Mutating an antibody Fv against acyl-coenzyme A thioesterase THEM4

The target is acyl-coenzyme A thioesterase THEM4 from Bacillota: MENALDAMLARGEHTFWNYLGCEYISGDQNEVKIELDAQEHHTNSLGIIHGGVLTSLMDQAMGMVATARKNLDSCVTTNLNVHFMSPMKQGRLFVSAIILHEAGRSLTSQARIHDSEGNLGCMATGSFRVIQRKS

The starting Fv, with heavy (HC) and light (LC) chains each numbered sequentially: VH: EVQLVQSGAEVKKPGESLKISCKGSGYSLTNHRIGWVRQMPGKGLEWMGDIYFNSGSTYYSEKFKVQVTISADKSISTAYLQWSSLKASDTAMYYCARIDSRPNRAFAYWGQGTLVTVSS VL: DIVMTQTPLSLSVTPGQPASISCRSSQSLIYFDGTNALHWYLQKPGQSPQLLIYEASNRFEGVPDRFSGSGSGTDFTLKISRVEAEDVGVYYCMQDLYTKPTFGQGTKVEIK

The two are predicted to dock like this:
Amino acid sequence: MENALDAMLARGEHTFWNYLGCEYISGDQNEVKIELDAQEHHTNSLGIIHGGVLTSLMDQAMGMVATARKNLDSCVTTNLNVHFMSPMKQGRLFVSAIILHEAGRSLTSQARIHDSEGNLGCMATGSFRVIQRKS
Amino acid sequence: EVQLVQSGAEVKKPGESLKISCKGSGYSLTNHRIGWVRQMPGKGLEWMGDIYFNSGSTYYSEKFKVQVTISADKSISTAYLQWSSLKASDTAMYYCARIDSRPNRAFAYWGQGTLVTVSS
Amino acid sequence: DIVMTQTPLSLSVTPGQPASISCRSSQSLIYFDGTNALHWYLQKPGQSPQLLIYEASNRFEGVPDRFSGSGSGTDFTLKISRVEAEDVGVYYCMQDLYTKPTFGQGTKVEIK
């Protein structure tokens, strides 16, 4: 593995990452982009994308950019605030996350999800704490 | 170095099936997307579709959606392009290309191409 | 589908002289992060395409600095400051905005 994101992706093969169907697009210490080709099983009973799926995608992307920023094997979510601004439909979802602030072991980040027409459907802010990898 | 190695040229008759391959060399394709591009004789490039290895998620051009199947075997870093019944109009060069995951989304690495000739 | 239109379709250049290729898209290629989803490829005779420029203006690794890209939105240009014999081939622009990549028709560049 060449960096922290590569290591994280390798560990993700049998985790929620693959269960959701996440696709890695790009990332560095400032920004991460991932995608999901949302299927019927990602929808809720109203036929729109489940809010939990959208939340999970944004949490995933924000955690990834936090890991890339600190070049460490792990960080944990300490807070999420999610705004569901427009219903999102089955299809490809485009997720981006950036770092807004960092101080010591704490990071604040923001994520957004757009649809395949470029429309913003939801956004989140999140707080993350770097934890020491256990041996 | 990153290399994509495609299967060899094929000469087929209309109605026959065909599966051509694109193998990644020197790295895992697990978290990468491989695209297929057609170039008909004397013509330009056409994107046919692509696949993300780990999830198996595919996306197709509407033109090719019912004509081909794209698949992958992540354990051997190999993507496939498959026809169940070839037509003479399928005569073309077929390239695979890796969509680079950093820092761009361009087709950064291309296979050498597989020439498919379909004639009666 | 997003239509990509290249001009000219053929270009004959005296060695050492500049060349310029235009690519126009049927809609804006500005991705939601502000980058342009427009890339340039060269296909030399008998070879696979190779990436030259990504995201409108960034040279790919190993590409000589005589190649440069510019433009935004719907209008893009590839420039070769001094054309060399090894630059012969067909140049393609391609968009990958969101879902369905499409290529321009190609511009054949040759030395006269």
């Amino acid at each position: 593995m060449e960096n922290a994101l590569d290591a994280m992706l390798a560990r993700g093969e049998h985790t929620f990452w693959n269960y959701l169907g996440c696709e890695y697009i790009s990332g560095d210490q400032n920004e991460v982009k991932i995608e999901l080709d949302a299927q019927e099983h990602h929808t809720n009973s109203l036929g729109i994308i489940h809010g939990g799926v959208l939340t999970s995608l944004m949490d995933q992307a924000m955690g990834m950019v936090a890991t890339a920023r600190k070049n460490l094997d792990s960080c944990v979510t300490t807070n999420l605030n999610v705004h569901f601004m427009s219903p999102m439909k089955q299809g490809r979802l485009f997720v981006s996350a950036i770092i807004l602030h960092e101080a010591g072991r704490s990071l604040t980040s923001q994520a957004r999800i757009h649809d395949s027409e470029g429309n913003l459907g939801c956004m989140a802010t999140g707080s993350f704490r770097v934890i020491q990898r256990k041996s | 170095e990153v290399q994509l190695v495609q299967s060899g040229a094929e000469v087929k008759k209309p109605g026959e099936s065909l599966k051509i391959s694109c193998k990644g060399s020197g790295y895992s394709l697990t978290n990468h997307r491989i695209g297929w591009v057609r170039q008909m004789p004397g013509k330009g490039l056409e994107w046919m579709g692509d696949i993300y290895f780990n999830s198996g998620s595919t996306y197709y051009s509407e033109k090719f959606k019912v004509q081909v199947t794209i698949s992958a075997d992540k354990s051997i870093s190999t993507a496939y392009l498959q026809w169940s019944s070839l037509k003479a109009s399928d005569t073309a060069m077929y390239y695979c290309a890796r969509i680079d995951s950093r820092p761009n989304r361009a087709f950064a690495y291309w296979g050498q191409g597989t020439l498919v000739t379909v004639s009666s | 589908d997003i239509v990509m239109t290249q001009t000219p379709l053929s270009l004959s250049v005296t060695p050492g002289q500049p060349a310029s290729i235009s690519c126009r898209s049927s809609q804006s290629l500005i991705y939601f992060d502000g980058t342009n989803a427009l890339h340039w490829y060269l296909q030399k005779p008998g070879q696979s395409p190779q990436l030259l420029i990504y995201e409108a203006s960034n040279r790919f690794e190993g590409v000589p600095d005589r190649f440069s890209g510019s433009g935004s939105g719907t209008d893009f240009t590839l420039k070769i400051s001094r054309v060399e014999a090894e630059d012969v081939g067909v140049y393609y622009c391609m968009q990958d905005l969101y879902t369905k990549p499409t290529f321009g028709q190609g511009t054949k560049v040759e030395i006269k």

Nobody has measured binding here; every structure and outcome is a computed prediction.

The first variant, HC Y52→P/LC Y98→F, is predicted to bind far worse. In the starting design, HC Y52 lies against target E23 and hydrogen-bonds to the backbone of target Y24, while LC Y98 rests on target F94, S116 and G118. The variant cannot be placed reliably. Proline would remove the hydrogen bond and might distort CDR-H2, but either mutation could be responsible.

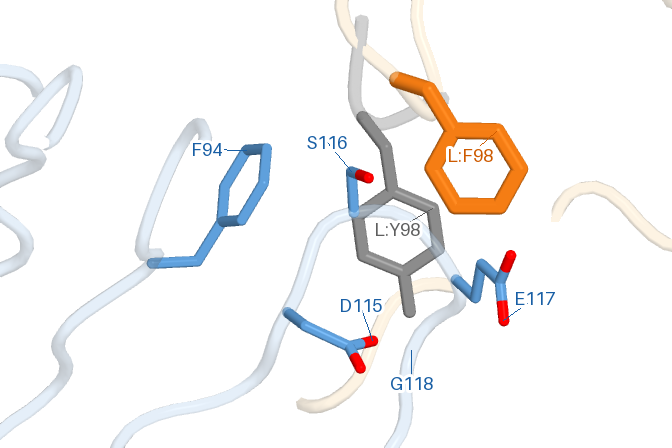
LC Y98→F laid onto the parent's pose, with the old side chain gray, the new one orange and target residues, including F94, S116 and G118, blue. Throughout, dashed lines are the polar contacts of just the one model drawn; the discussion ignores those that don't recur across predictions.

HC N54→Q leaves predicted binding about the same. The asparagine hydrogen-bonds to target N18; the longer glutamine still touches N18 but bonds to target W17 instead. This looks like an even trade, and the parent sequence stays as it is.

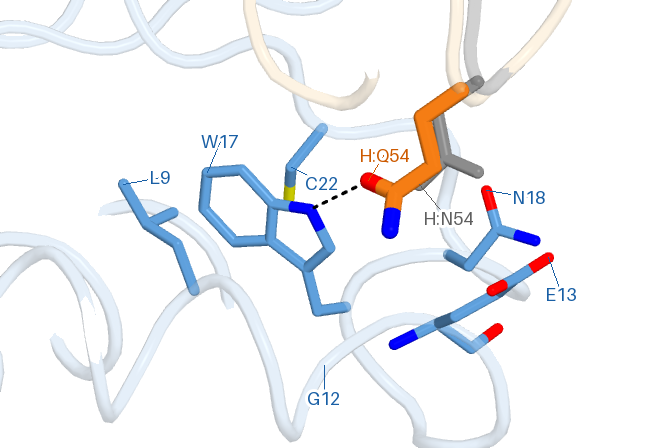
HC N54→Q beside target W17 and N18.

With HC N54→D/HC S55→T, the modelled interface deteriorates sharply. HC N54 bonds to target N18 in the parent, whereas HC S55 only grazes target G21 and E23. An aspartate may be unwelcome near target E13 and E23, though without a dependable pose that is a guess.

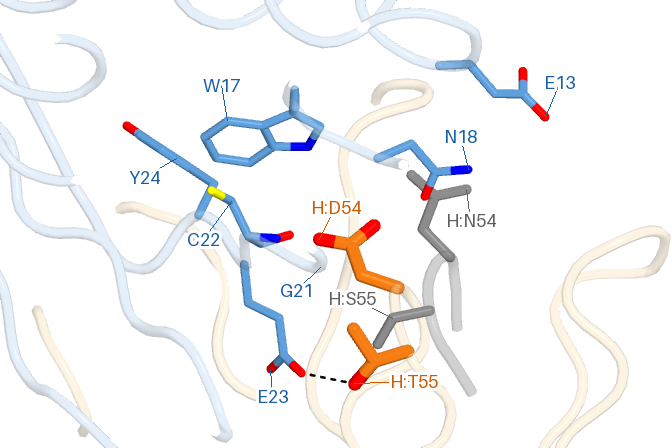
HC N54→D/HC S55→T with target E13, N18, G21 and E23.

HC Y52→N/LC T99→W is predicted to weaken binding greatly, and no trustworthy pose emerges. It removes the ring that covers target E23 and puts a bulky indole where threonine just brushes target F94 and S116. Lost packing and new crowding are both plausible causes.

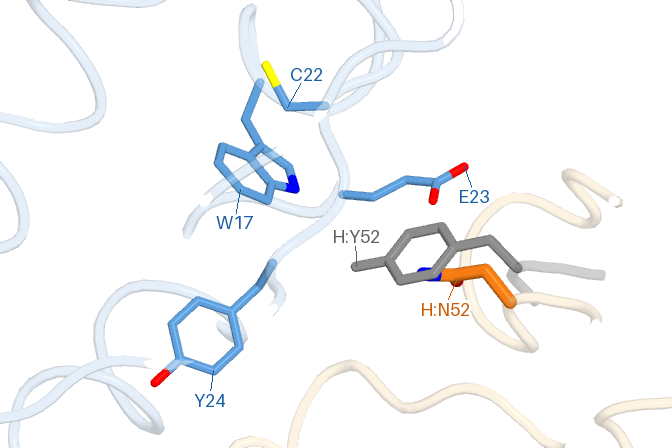
HC Y52→N near target E23 and Y24.

HC S57→Q/LC Y98→F is also predicted to bind much worse, with its placement uncertain. The small HC S57 hydrogen-bonds to target E23 and D37, an arrangement glutamine may be too long to copy. LC Y98→F has now featured in two heavy losses, which casts suspicion on removing its hydroxyl without isolating the effect.

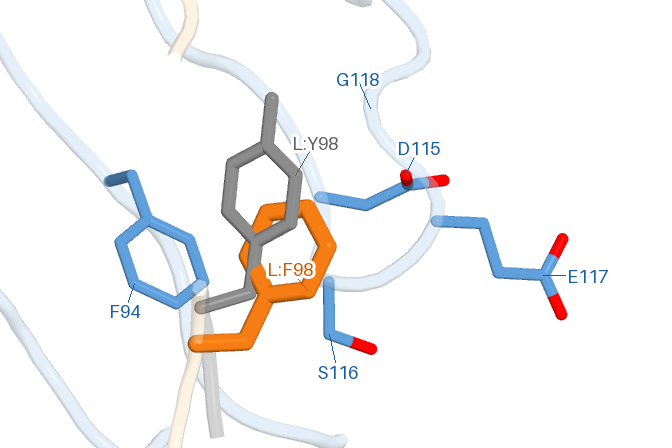
LC Y98→F with target F94 and the loop from D115 to G118.

For HC N54→G/LC T99→L, predicted binding falls steeply. Glycine gives up the side-chain bond to target N18 and may loosen the loop, while leucine adds bulk beside target F94 and S116. The complex is too uncertain to tell which matters, and the starting design remains the parent sequence.

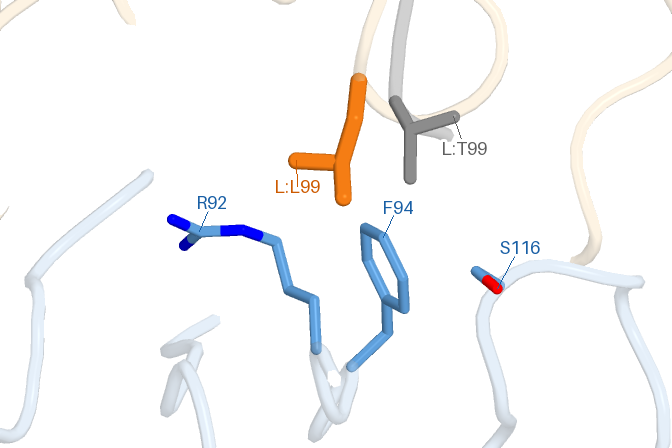
LC T99→L beside target R92, F94 and S116.

HC S55→R/LC F32→Y is predicted to strengthen binding. Where serine hardly reached the target, HC R55 lies along target N18 and G21 and hydrogen-bonds to the N18 backbone. LC Y32 keeps the aromatic packing on target F94 and H114. Elsewhere, HC R33 gains a bond to the backbone of target Y24, and HC S101 loses its packing on that residue. The arginine's reach is the more visible explanation, but neither mutation is tested alone. Both enter the parent sequence.

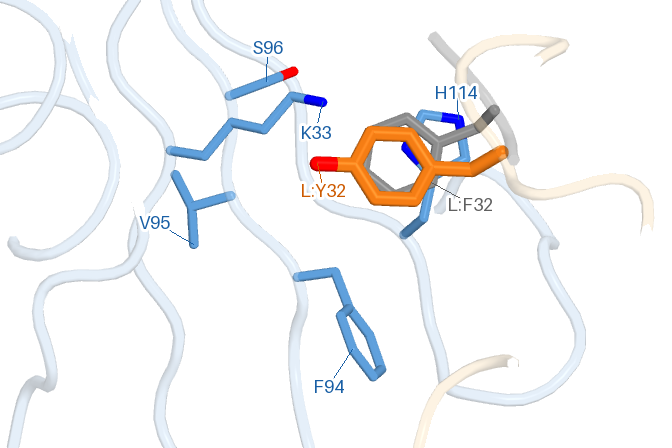
LC F32→Y with target K33, F94 and H114.

The modelled interface improves with HC N31→K. Asparagine simply rested on target L9. Lysine keeps that contact, adds packing on target Y24 and forms a salt bridge with target D6. A long aliphatic stem with a positive tip seems to suit this hydrophobic patch bordered by an acid. The mutation is carried forward, although HC R105 now sits near the similarly charged target R92.

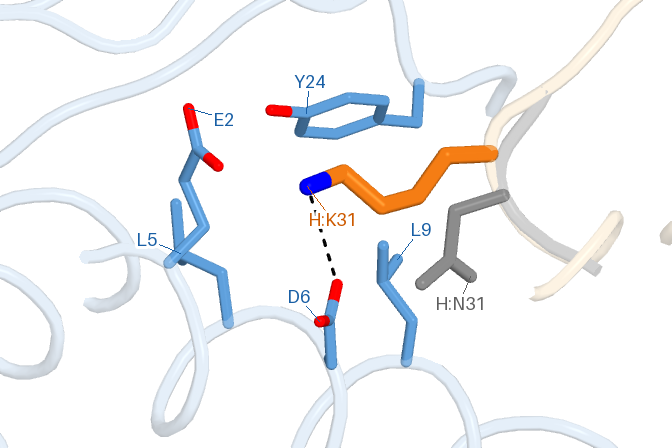
HC N31→K among target D6, L9 and Y24.

HC H32→Y/HC R33→Y is predicted to bind far worse. HC position 32 makes no lasting target contact with either side chain. HC Y33 still hydrogen-bonds to target E23 and packs against it, but the arginine's salt bridge to E23 and its bond to the target Y24 backbone are gone. Those losses probably outweigh both the relief of repulsion from target R92 and a new bond between HC N54 and target W17.

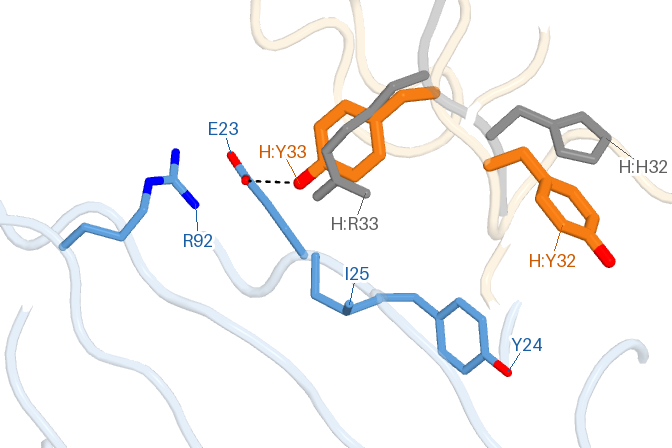
HC H32→Y/HC R33→Y with target E23, Y24 and R92.

HC K31→F is predicted to weaken binding. The ring packs against target L9 and A10, but gives up the salt bridge to target D6 and the contact with target Y24. Hydrophobic contact with the helix apparently cannot replace them, so lysine stays.

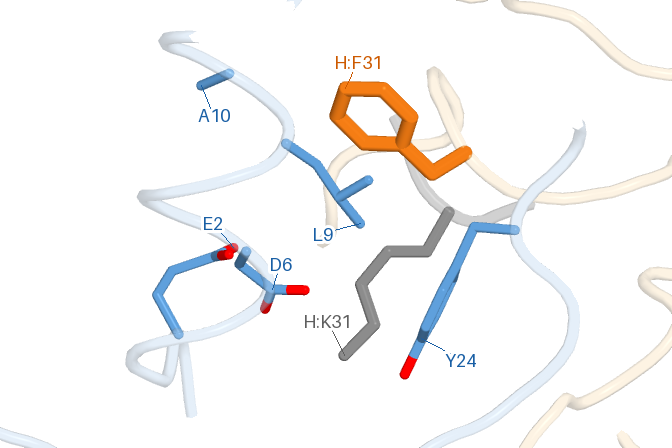
HC K31→F near target D6, L9, A10 and Y24.

With HC N54→S/LC Y98→E, the modelled interface deteriorates badly. HC N54 only skims target W17 and N18 in this parent, and serine actually adds hydrogen bonds to N18. LC E98, however, loses the tyrosine's hold on target F94, S116 and G118, and HC Y59 stops packing against target R92. The LC mutation is the likelier cause, since it replaces a ring with a negative charge near target D115 and E117.

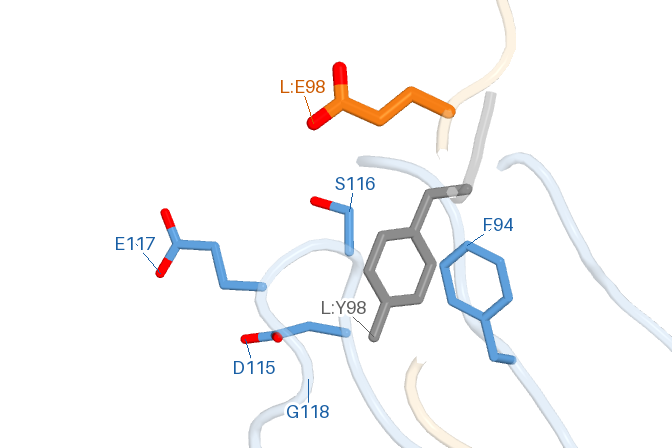
LC Y98→E with target F94, D115, S116, E117 and G118.

HC Y59→K/HC S101→E is predicted to bind better. In CDR-H3, a serine that scarcely met the target becomes a glutamate that lies against target Y24 and S26 and hydrogen-bonds to Y24 and the G27 backbone. HC K59 looks less helpful: it drops the tyrosine's bonds to target E23 and R92 and its packing on target E23 and D37, staying against R92 despite their like charges.

The surroundings shift too. HC T30 now touches target L9, HC N104 target I25, and LC Y98 target E117. HC R33 and HC R105 are no longer close to target R92, though HC R105 loses its salt bridge to target E35. The glutamate may drive the gain, but the evidence is for the pair, and both join the parent sequence.

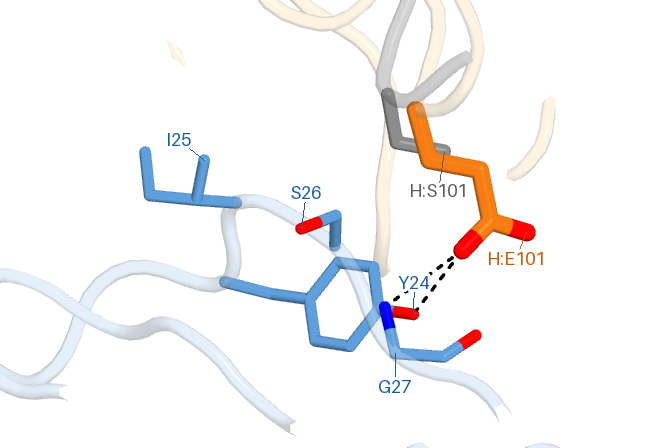
HC S101→E along target Y24, I25, S26 and G27.

HC H32→Y alone makes no appreciable difference to predicted binding and is not kept. Neither side chain engages the target steadily. Although the parent has changed in between, this points to HC R33→Y as the damaging half of the earlier pair.

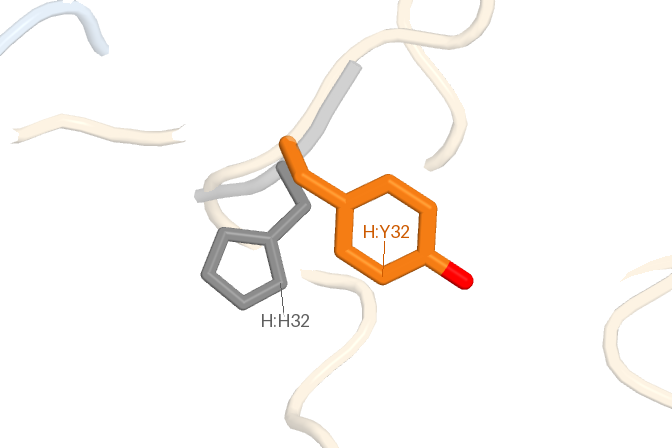
HC H32→Y, with no target residue near enough to draw.

HC Y52→A/LC Y98→N is predicted to weaken binding severely. In the parent, HC Y52 covers target E23 and Y24 and bonds to the Y24 backbone, while LC Y98 spans target F94 and S116 to G118. The variant has no reliable pose, plausibly because it removes a ring from each patch.

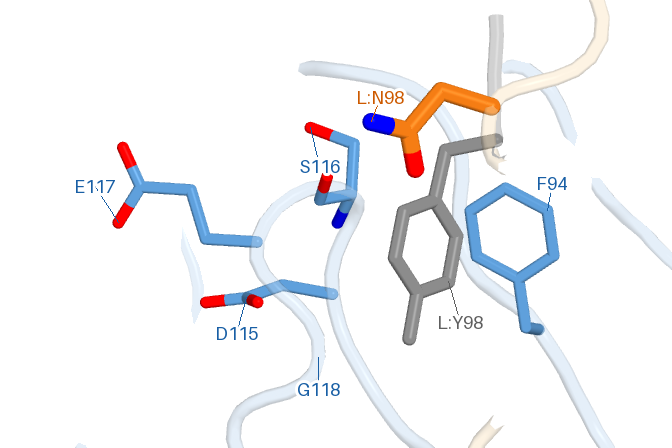
LC Y98→N laid onto the parent's pose, beside target F94 and D115 to G118.

The best design overall carries HC N31→K/HC S55→R/HC Y59→K/HC S101→E/LC F32→Y. It is predicted to bind far better than the start, with a confidently modelled interface.

Its sequence is: VH: EVQLVQSGAEVKKPGESLKISCKGSGYSLTKHRIGWVRQMPGKGLEWMGDIYFNRGSTKYSEKFKVQVTISADKSISTAYLQWSSLKASDTAMYYCARIDERPNRAFAYWGQGTLVTVSS VL: DIVMTQTPLSLSVTPGQPASISCRSSQSLIYYDGTNALHWYLQKPGQSPQLLIYEASNRFEGVPDRFSGSGSGTDFTLKISRVEAEDVGVYYCMQDLYTKPTFGQGTKVEIK

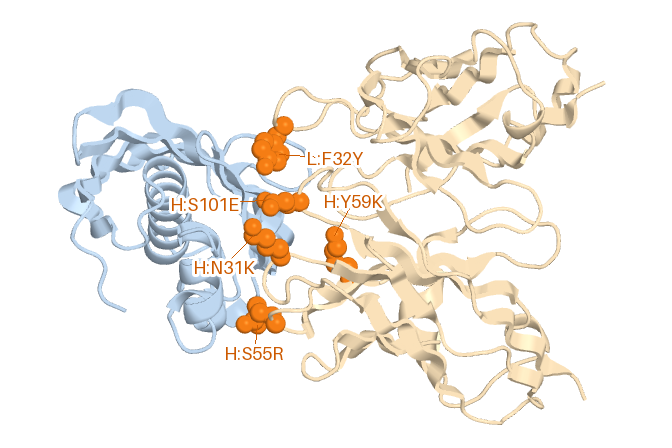
The whole final complex, with the target pale blue, the binder pale orange and side chains that differ from the start as orange spheres.

The predictions favor a binder centred on the target strand from E23 to G27. That means arginine at HC 33 to pair with target E23, tyrosine at HC 52 for packing and a backbone bond, and a small hydroxyl side chain at HC 57. Around this core they favor long polar side chains: lysine at HC 31 for target D6 and L9 and, on paired evidence only, arginine at HC 55 and glutamate at HC 101 to reach the target backbone. Tyrosines at LC 32 and LC 98 cover the patch around target F94.

They argue against trading the positive charges at HC 31 or HC 33 for aromatic rings. Replacing HC Y52 or LC Y98, or removing the amide at HC 54, also looks risky, although each of those changes is seen only alongside another mutation.